The binder covers a patch of a methyltransferase where a helix lies beside a short stretch of strand and loop. The middle of this surface is mostly nonpolar, made of alanines, a methionine, a phenylalanine and a proline, while arginines and acidic residues lie around it.

Target sequence: MSQAQLEPVVAPRPRGAAAPEAGRLSSYERSLGRSRESLMRKDRPRVFTMFGHEWDLFPEVFAPVYSPSTQVAVDFLDLARPGTHDGGSFLEMGCGTGLVAAMAVFAGYDRVVASDINRMAVANAAANAERHGLGDRLRAVHSDLFAGLEPGERFDVVFWSSNYVLAPADYSYRSPHEQAYVDPGYRTHRRYLTEAPLRVTPTGSALLHFSDRGDVPALYRIADECGRELRLVDAHRVRECEYGDDMVEHLLFEIVPRTA

The starting design is a helical minibinder of 89 residues: MSSSDEIREELEELLEAFLDVYDRDGDGFSEEEKEQLEEFLEELEDFLDSDDSSNSDALNNLLWDMADFFYDREDDLFDLVVAIFIRLR

Predicted complex (target, then binder):
Amino acid sequence: MSQAQLEPVVAPRPRGAAAPEAGRLSSYERSLGRSRESLMRKDRPRVFTMFGHEWDLFPEVFAPVYSPSTQVAVDFLDLARPGTHDGGSFLEMGCGTGLVAAMAVFAGYDRVVASDINRMAVANAAANAERHGLGDRLRAVHSDLFAGLEPGERFDVVFWSSNYVLAPADYSYRSPHEQAYVDPGYRTHRRYLTEAPLRVTPTGSALLHFSDRGDVPALYRIADECGRELRLVDAHRVRECEYGDDMVEHLLFEIVPRTA
Amino acid sequence: MSSSDEIREELEELLEAFLDVYDRDGDGFSEEEKEQLEEFLEELEDFLDSDDSSNSDALNNLLWDMADFFYDREDDLFDLVVAIFIRLR
């Protein structure tokens, strides 16, 4: 019996969106700060170890070693141990280094696509697929969400560990790396909520990894506007130790059609 | 053909493409960027002139630095660099 069946479904709590105290940064400004700090670290590795494997880390690609979110994604999807899945197809949007997609192959998926709008991330995922001998099971694709995929291609799992922090609709990215940290106006989330359920097999699931650092009420509203229902299927609270004691609730949603 | 022979052949192709871009130099690169390009060229030529193929860390670092440089500057060179980097995996 999976652990998800035994856990209570906890209603998401909005993070406090009250006006910040004088001198404090807004949520999206803090997220952009994390992006800059990740890129500016002098100890930023070109190769890192995670889950017992070595991974290439290219410039301008989200670094899994600086955040718990990648570990949480692997846990949500039950990918940490070999053979936890018996075949099937898996699509990751926003693949970054390709670590989660590669772990899906190790766990038993036999057709995996890792996609990203950042060409450096696609190259990074391809390098990690080669490093682990996954070229016949893992394909890295440059795509703006689904635009670069074969028309009509469907997957048993469609997954996005998203850039869940809301930025103003008129925010312009200063680097490709920021695309992993904020979503201006949630325009990308709207497109994903609309399109992802159209890309699953009849028994498949469209999944979104989100957190309470995002605007959860806005996400529910956008899903409703797109004709979708969000089912909370798992949640993990983790310490994000940037400045000590931040607890962040990570959320796994299934995106389903809303019944009329 | 061996994997080592394929990599050397690809590095020679990269060098040729690199020199073509460098010769067409126009207004595309600043003086600082040209200095970086000359450093890449020297390192690539040194590798190709060397019998010591065991220094794969140095080649990996060169290709990583070239990918970083060409990513938003020259798509064809970026693609060539990435193809070689992936083959070294």

The binder's third helix runs past target residues R46, L57, F58 and P59, and its fourth lies along the target helix that carries R119, M120, A123 and A127. Every structure and every effect on binding described here is a computer prediction, not a measurement. Each mutant is made from the best design so far and compared with it.

Q: Binder residue D65, in the third helix, forms a salt bridge with the target's R46. What does the replacement D65F do?

A: It is predicted to impair binding severely, and D65 stays. The model cannot place this mutant on the target with confidence, so its contacts are unknown. Phenylalanine has no charge to pair with the arginine, and the lost salt bridge, perhaps together with the added bulk, is the likely cause.

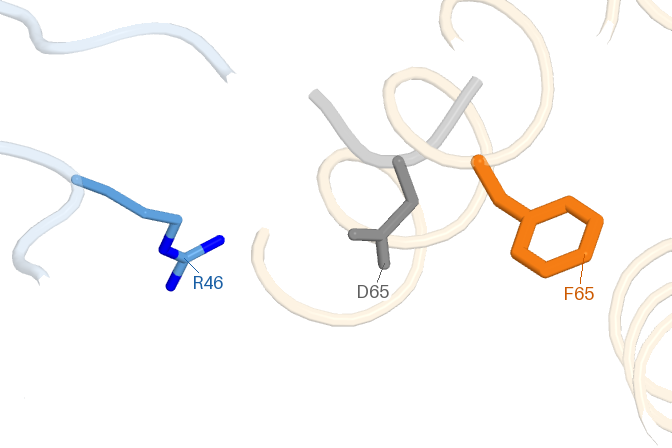
D65F beside target R46, with the old side chain in gray, the new one in orange and the target's residue in blue. Only one of the repeated predictions is pictured each time, with dashes for its possible hydrogen bonds; the text follows the consensus of the predictions, so the two can differ.

Q: In the binder's fourth helix, F78 rests against target residues R119 and M120. How does F78M fare?

A: By the model, this mutant is far less likely to bind, and it is set aside. No reliable pose emerges. Methionine is also nonpolar, but its flexible chain is probably a poor substitute for a broad, rigid ring lying against those long target side chains.

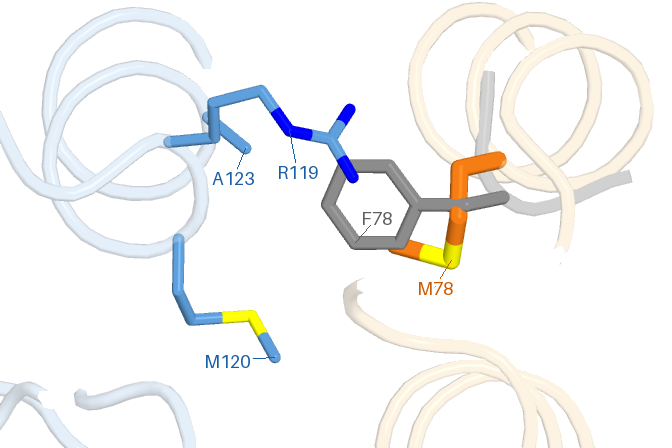
F78M with target R119, M120 and A123, the mutant laid onto the earlier design's pose.

Q: The binder's Y71, at the end of the third helix, touches M120 and P176 of the target. What follows from Y71K?

A: Predicted binding is greatly impaired, so the tyrosine remains. The mutant has no dependable placement on the target. Lysine takes away the aromatic surface and brings a positive charge near the target's R119, and either change could contribute.

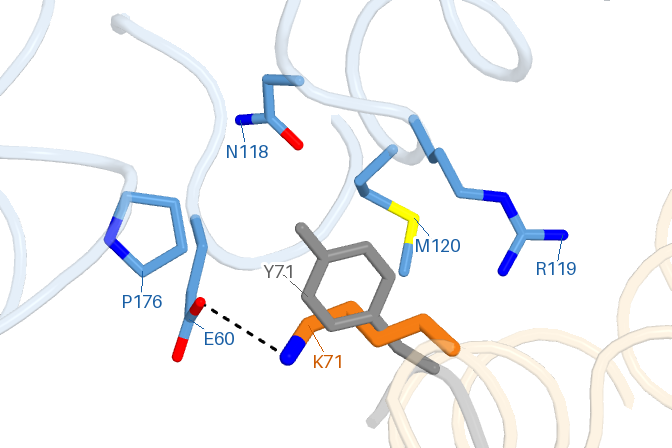
Y71K among target residues E60, N118, R119, M120 and P176.

Q: R89, the binder's last residue, makes a salt bridge with target D56 and lies against A127, E130 and R131, close to the like charge of R131. What is the effect of R89M?

A: The replacement is predicted to impair binding and is not kept. M89 touches only the target's A127. Elsewhere, binder W64 loses its hydrogen bond to the backbone of target L57, D65 loses its salt bridge with R46, and D68 comes near the like charge of target E60. New packing of binder D75 on R119 and F78 on A123 does not make up for this. Pairing with D56 seems to be worth more than relief from the repulsion of R131.

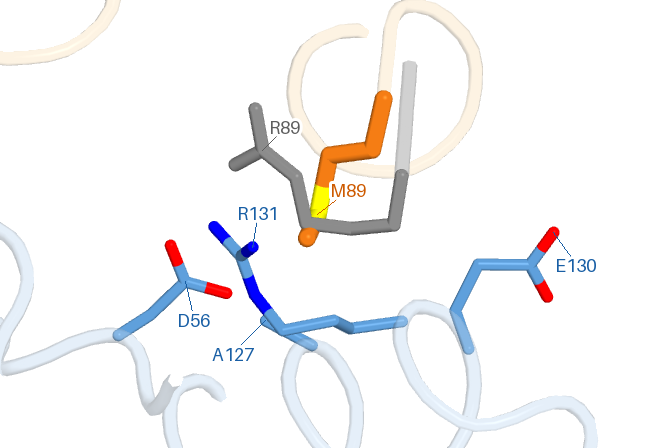
R89M with target D56, A127, E130 and R131.

Q: Binder F85, in the fourth helix, sits against both F58 and A127 of the target. How does F85W compare?

A: The mutant is less likely to bind, by the model, and F85 is retained. W85 keeps the contact with F58 but not with A127, and binder I86 parts from target A126. The shifts elsewhere that accompanied R89M recur, including loss of the L57 hydrogen bond and the R46 salt bridge. The larger ring probably fits this space poorly and nudges the binder out of register.

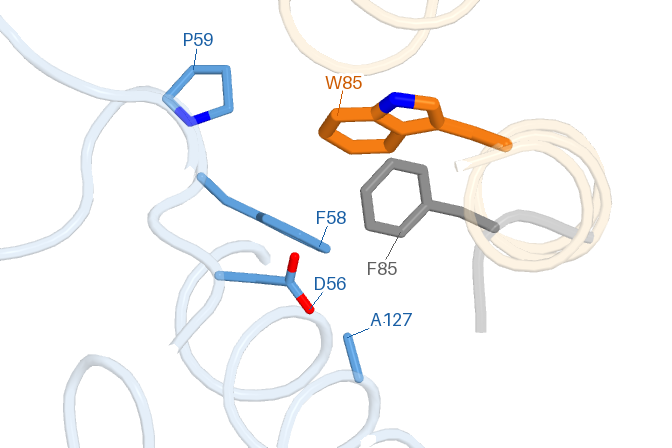
F85W with target D56, F58, P59 and A127.

Q: W64, in the binder's third helix, lies against target R46, F58 and P59 and forms a hydrogen bond with the backbone of L57. What happens with W64Y?

A: It is predicted to improve binding, and this mutant becomes the best design so far. Y64 touches the same residues and preserves the hydrogen bond, so the contacts do not explain the gain. One possibility is that the smaller ring, with its hydroxyl as the donor, does the same job with an easier fit.

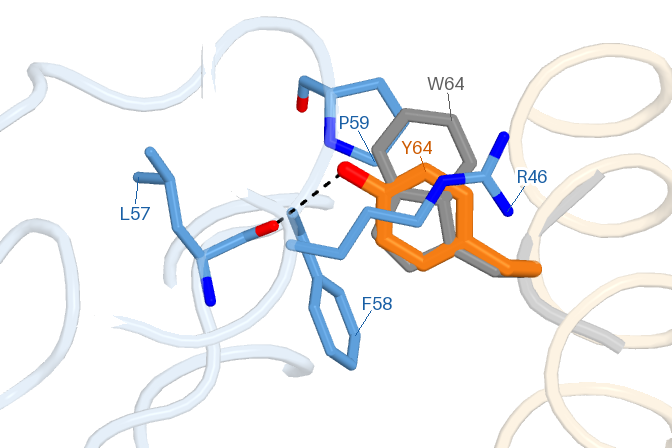
W64Y with target R46, L57, F58 and P59.

Q: With Y64 in place, the binder's A67, one turn along the same helix, only grazes target M120. What does A67I do?

A: By the model, the mutant is more likely to bind, so I67 is carried forward along with Y64. The isoleucine reaches both F58 and M120 of the target, and binder Y64 now also rests on L57. The larger nonpolar side chain appears to fill a space that alanine leaves open between the target's loop and helix.

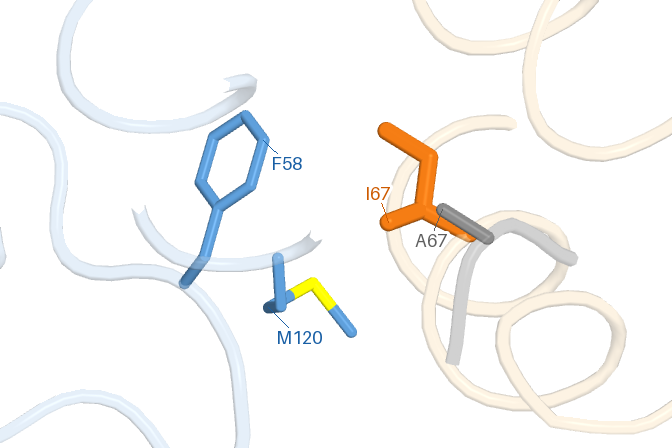
A67I with target F58 and M120.

Q: D72, in the loop between the binder's third and fourth helices, has no lasting contact with the target. What comes of D72Q?

A: Predicted binding is essentially unchanged, and D72 stays. Q72 just brushes the target's P176. This position probably lies too far toward the rim for either the lost charge or the longer side chain to matter much.

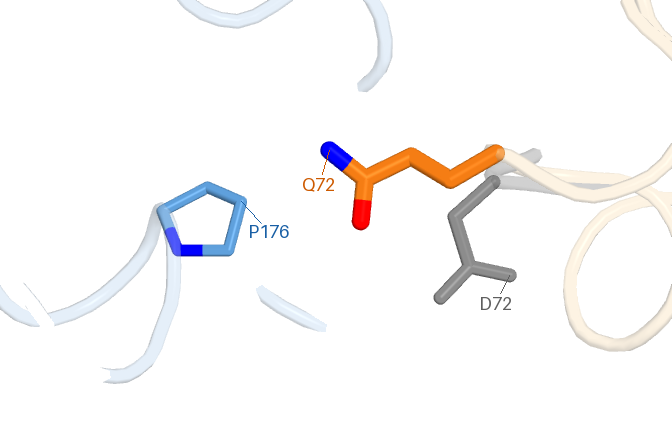
D72Q near target P176.

Q: In the best design so far, binder R89 pairs with target D56 and lies against E130 and the similarly charged R131. How does R89Q turn out?

A: It is predicted to impair binding sharply and is dropped. The binder takes up a different pose, in which Q89 touches target F58. Neither polar glutamine nor nonpolar methionine stands in for the arginine, which suggests that the salt bridge to D56 helps hold this end of the binder in position.

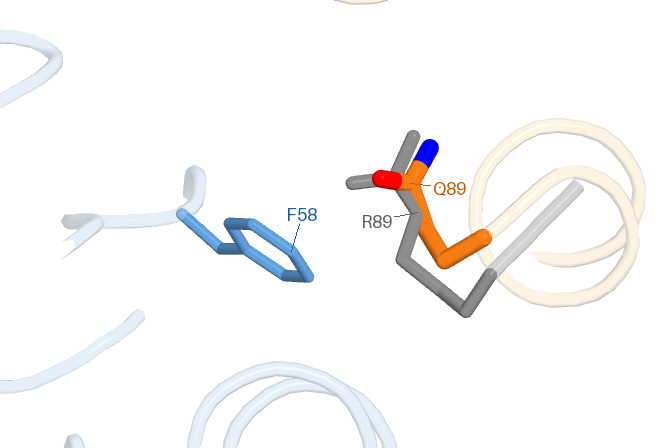
R89Q with target F58, the old binder laid onto the new pose.

Q: V82, in the binder's fourth helix, meets the target's A123. What is the result of V82Y?

A: The model makes this mutant much less likely to bind, and valine is kept. There is no trustworthy pose to inspect. Since the target offers only a small alanine here, the helices probably approach too closely to leave room for a tyrosine ring.

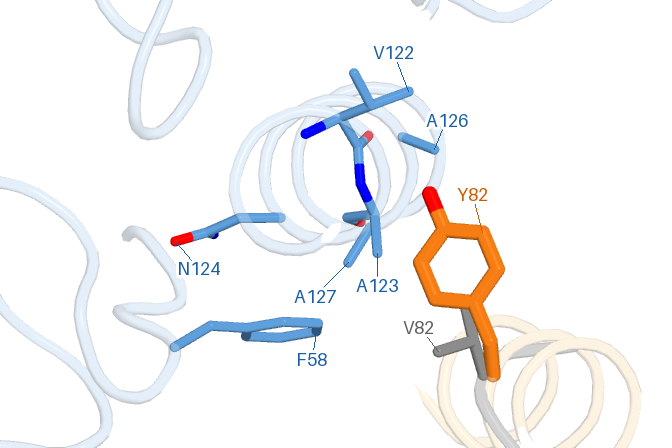
V82Y with target F58, V122, A123, N124, A126 and A127, the mutant laid onto the earlier design's pose.

Q: Binder Y64 contacts target R46, L57, F58 and P59, with a hydrogen bond to the L57 backbone. What does Y64I change?

A: Binding is predicted to suffer, so Y64 remains. I64 still touches R46, F58 and P59, but loses both the packing and the hydrogen bond at L57. Binder N61 gains a backbone hydrogen bond with target R46, and binder F85 a contact with D56, without offsetting the loss. Tryptophan and tyrosine can each donate a hydrogen bond from an aromatic side chain, and isoleucine likely falls short because it cannot.

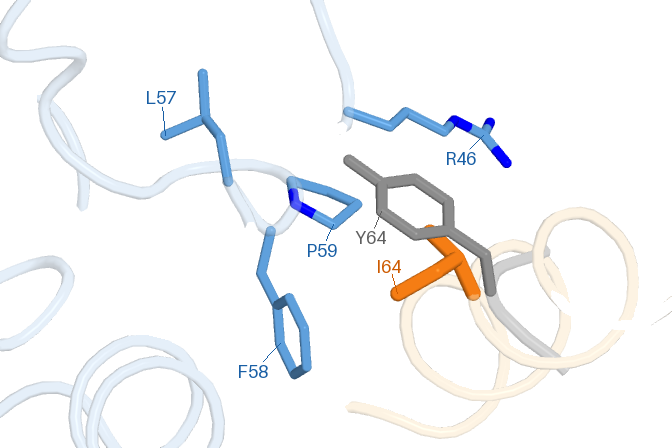
Y64I with target R46, L57, F58 and P59.

Q: The binder's F85 still spans target F58 and A127. How does F85K fare?

A: This mutant is less likely to bind, by the model, and is not taken forward. K85 touches only F58. Binder R89 loses its salt bridge with D56 and its contact with E130, and Y64 no longer rests on L57. The carbon chain of lysine seems to replace only part of the ring's packing, and its charge may disturb the nearby R89.

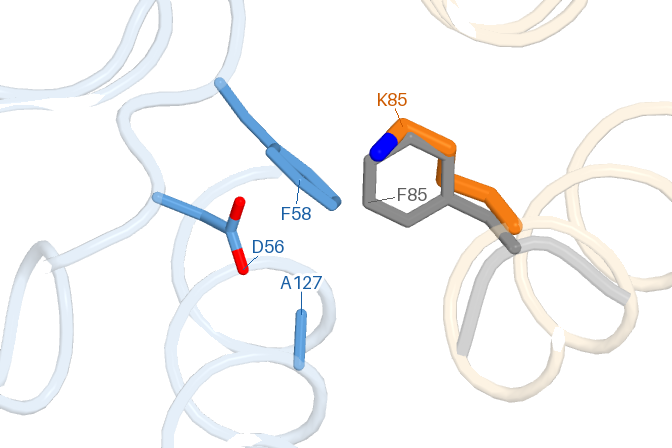
F85K with target D56, F58 and A127.

Q: What happens when the same binder phenylalanine, lying against target F58 and A127, undergoes the replacement F85Q?

A: Predicted binding is heavily impaired, and F85 stays. Q85 makes only a glancing contact with F58, and binder Y64 again loses its packing against L57. Tryptophan, lysine and glutamine all give up A127, and glutamine nearly gives up F58 as well, which may be why it fares worst.

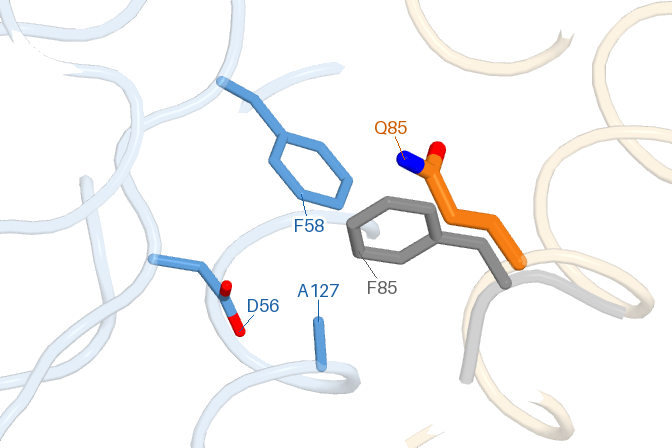
F85Q with target D56, F58 and A127.

Q: In the best design so far, binder Y71 forms a hydrogen bond with target N118 and lies against R119 and M120. What does Y71E do?

A: The replacement is predicted to impair binding and is discarded. E71 retains only the contact with M120, and forms no salt bridge with R119. As both charges do worse than tyrosine, the ring and its hydroxyl are probably what this site favors. The setback is milder than with lysine, perhaps because R119 is positive, although the two mutants start from different designs.

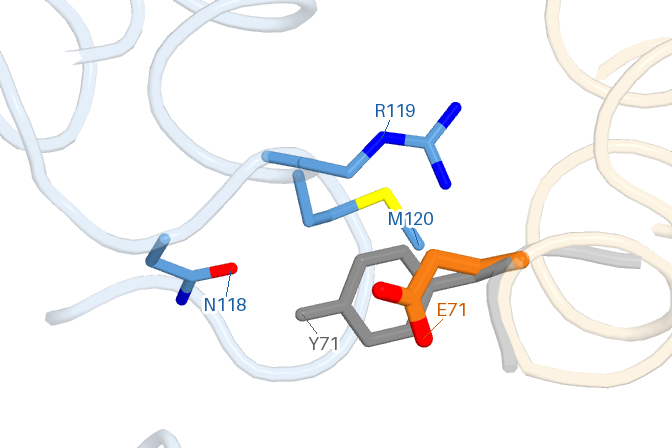
Y71E with target N118, R119 and M120.

Q: D68, in the binder's third helix, rests on the target's P59. What is the effect of D68L?

A: By the model, the mutant is far less likely to bind, and aspartate is kept. L68 still touches P59, so its own contact does not account for the drop. Binder Y71 trades its N118 hydrogen bond and R119 packing for a contact with target E60 and a backbone hydrogen bond with R119. Binder F78 gains a contact with A123, while Y64 loses its packing against L57. Leucine may therefore act indirectly, by unsettling its neighbors.

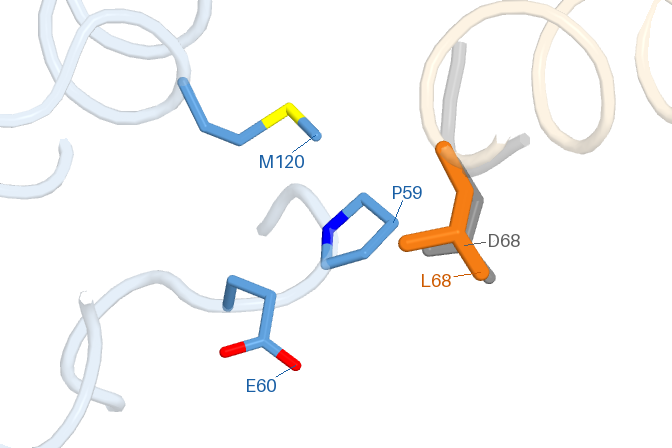
D68L with target P59, E60 and M120.

The best design overall carries W64Y and A67I. It has a confidently modelled interface and is predicted to be far more likely to bind than the starting design.

Final sequence: MSSSDEIREELEELLEAFLDVYDRDGDGFSEEEKEQLEEFLEELEDFLDSDDSSNSDALNNLLYDMIDFFYDREDDLFDLVVAIFIRLR

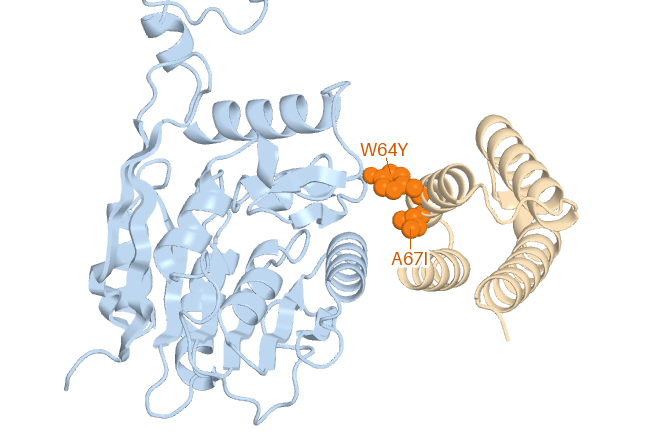
The whole final complex, with the target in pale blue, the binder in pale orange and the changed side chains, Y64 and I67, as orange spheres.

On this target, the predictions favor a closely fitted nonpolar center. Binder position 64 does best with an aromatic side chain that can hydrogen bond to the backbone of target L57, with tyrosine ahead of tryptophan, and position 67 with a nonpolar one such as isoleucine that reaches target F58 and M120. Tyrosine suits binder position 71 against N118, R119 and M120, while phenylalanine suits 78 against R119 and M120, and 85 against F58 and A127. Position 82, facing target A123, favors compact valine over tyrosine.

Around that center, the predictions favor matched charges, with binder D65 at target R46 and binder R89 at target D56. Binder D75 and D79 also pair with target R119, though neither is tested by a replacement. The changes to avoid, by the model, are removing the charge at 65 or 89, exchanging the interface rings for nonaromatic side chains, adding bulk at 82 or 85, and putting leucine in place of D68.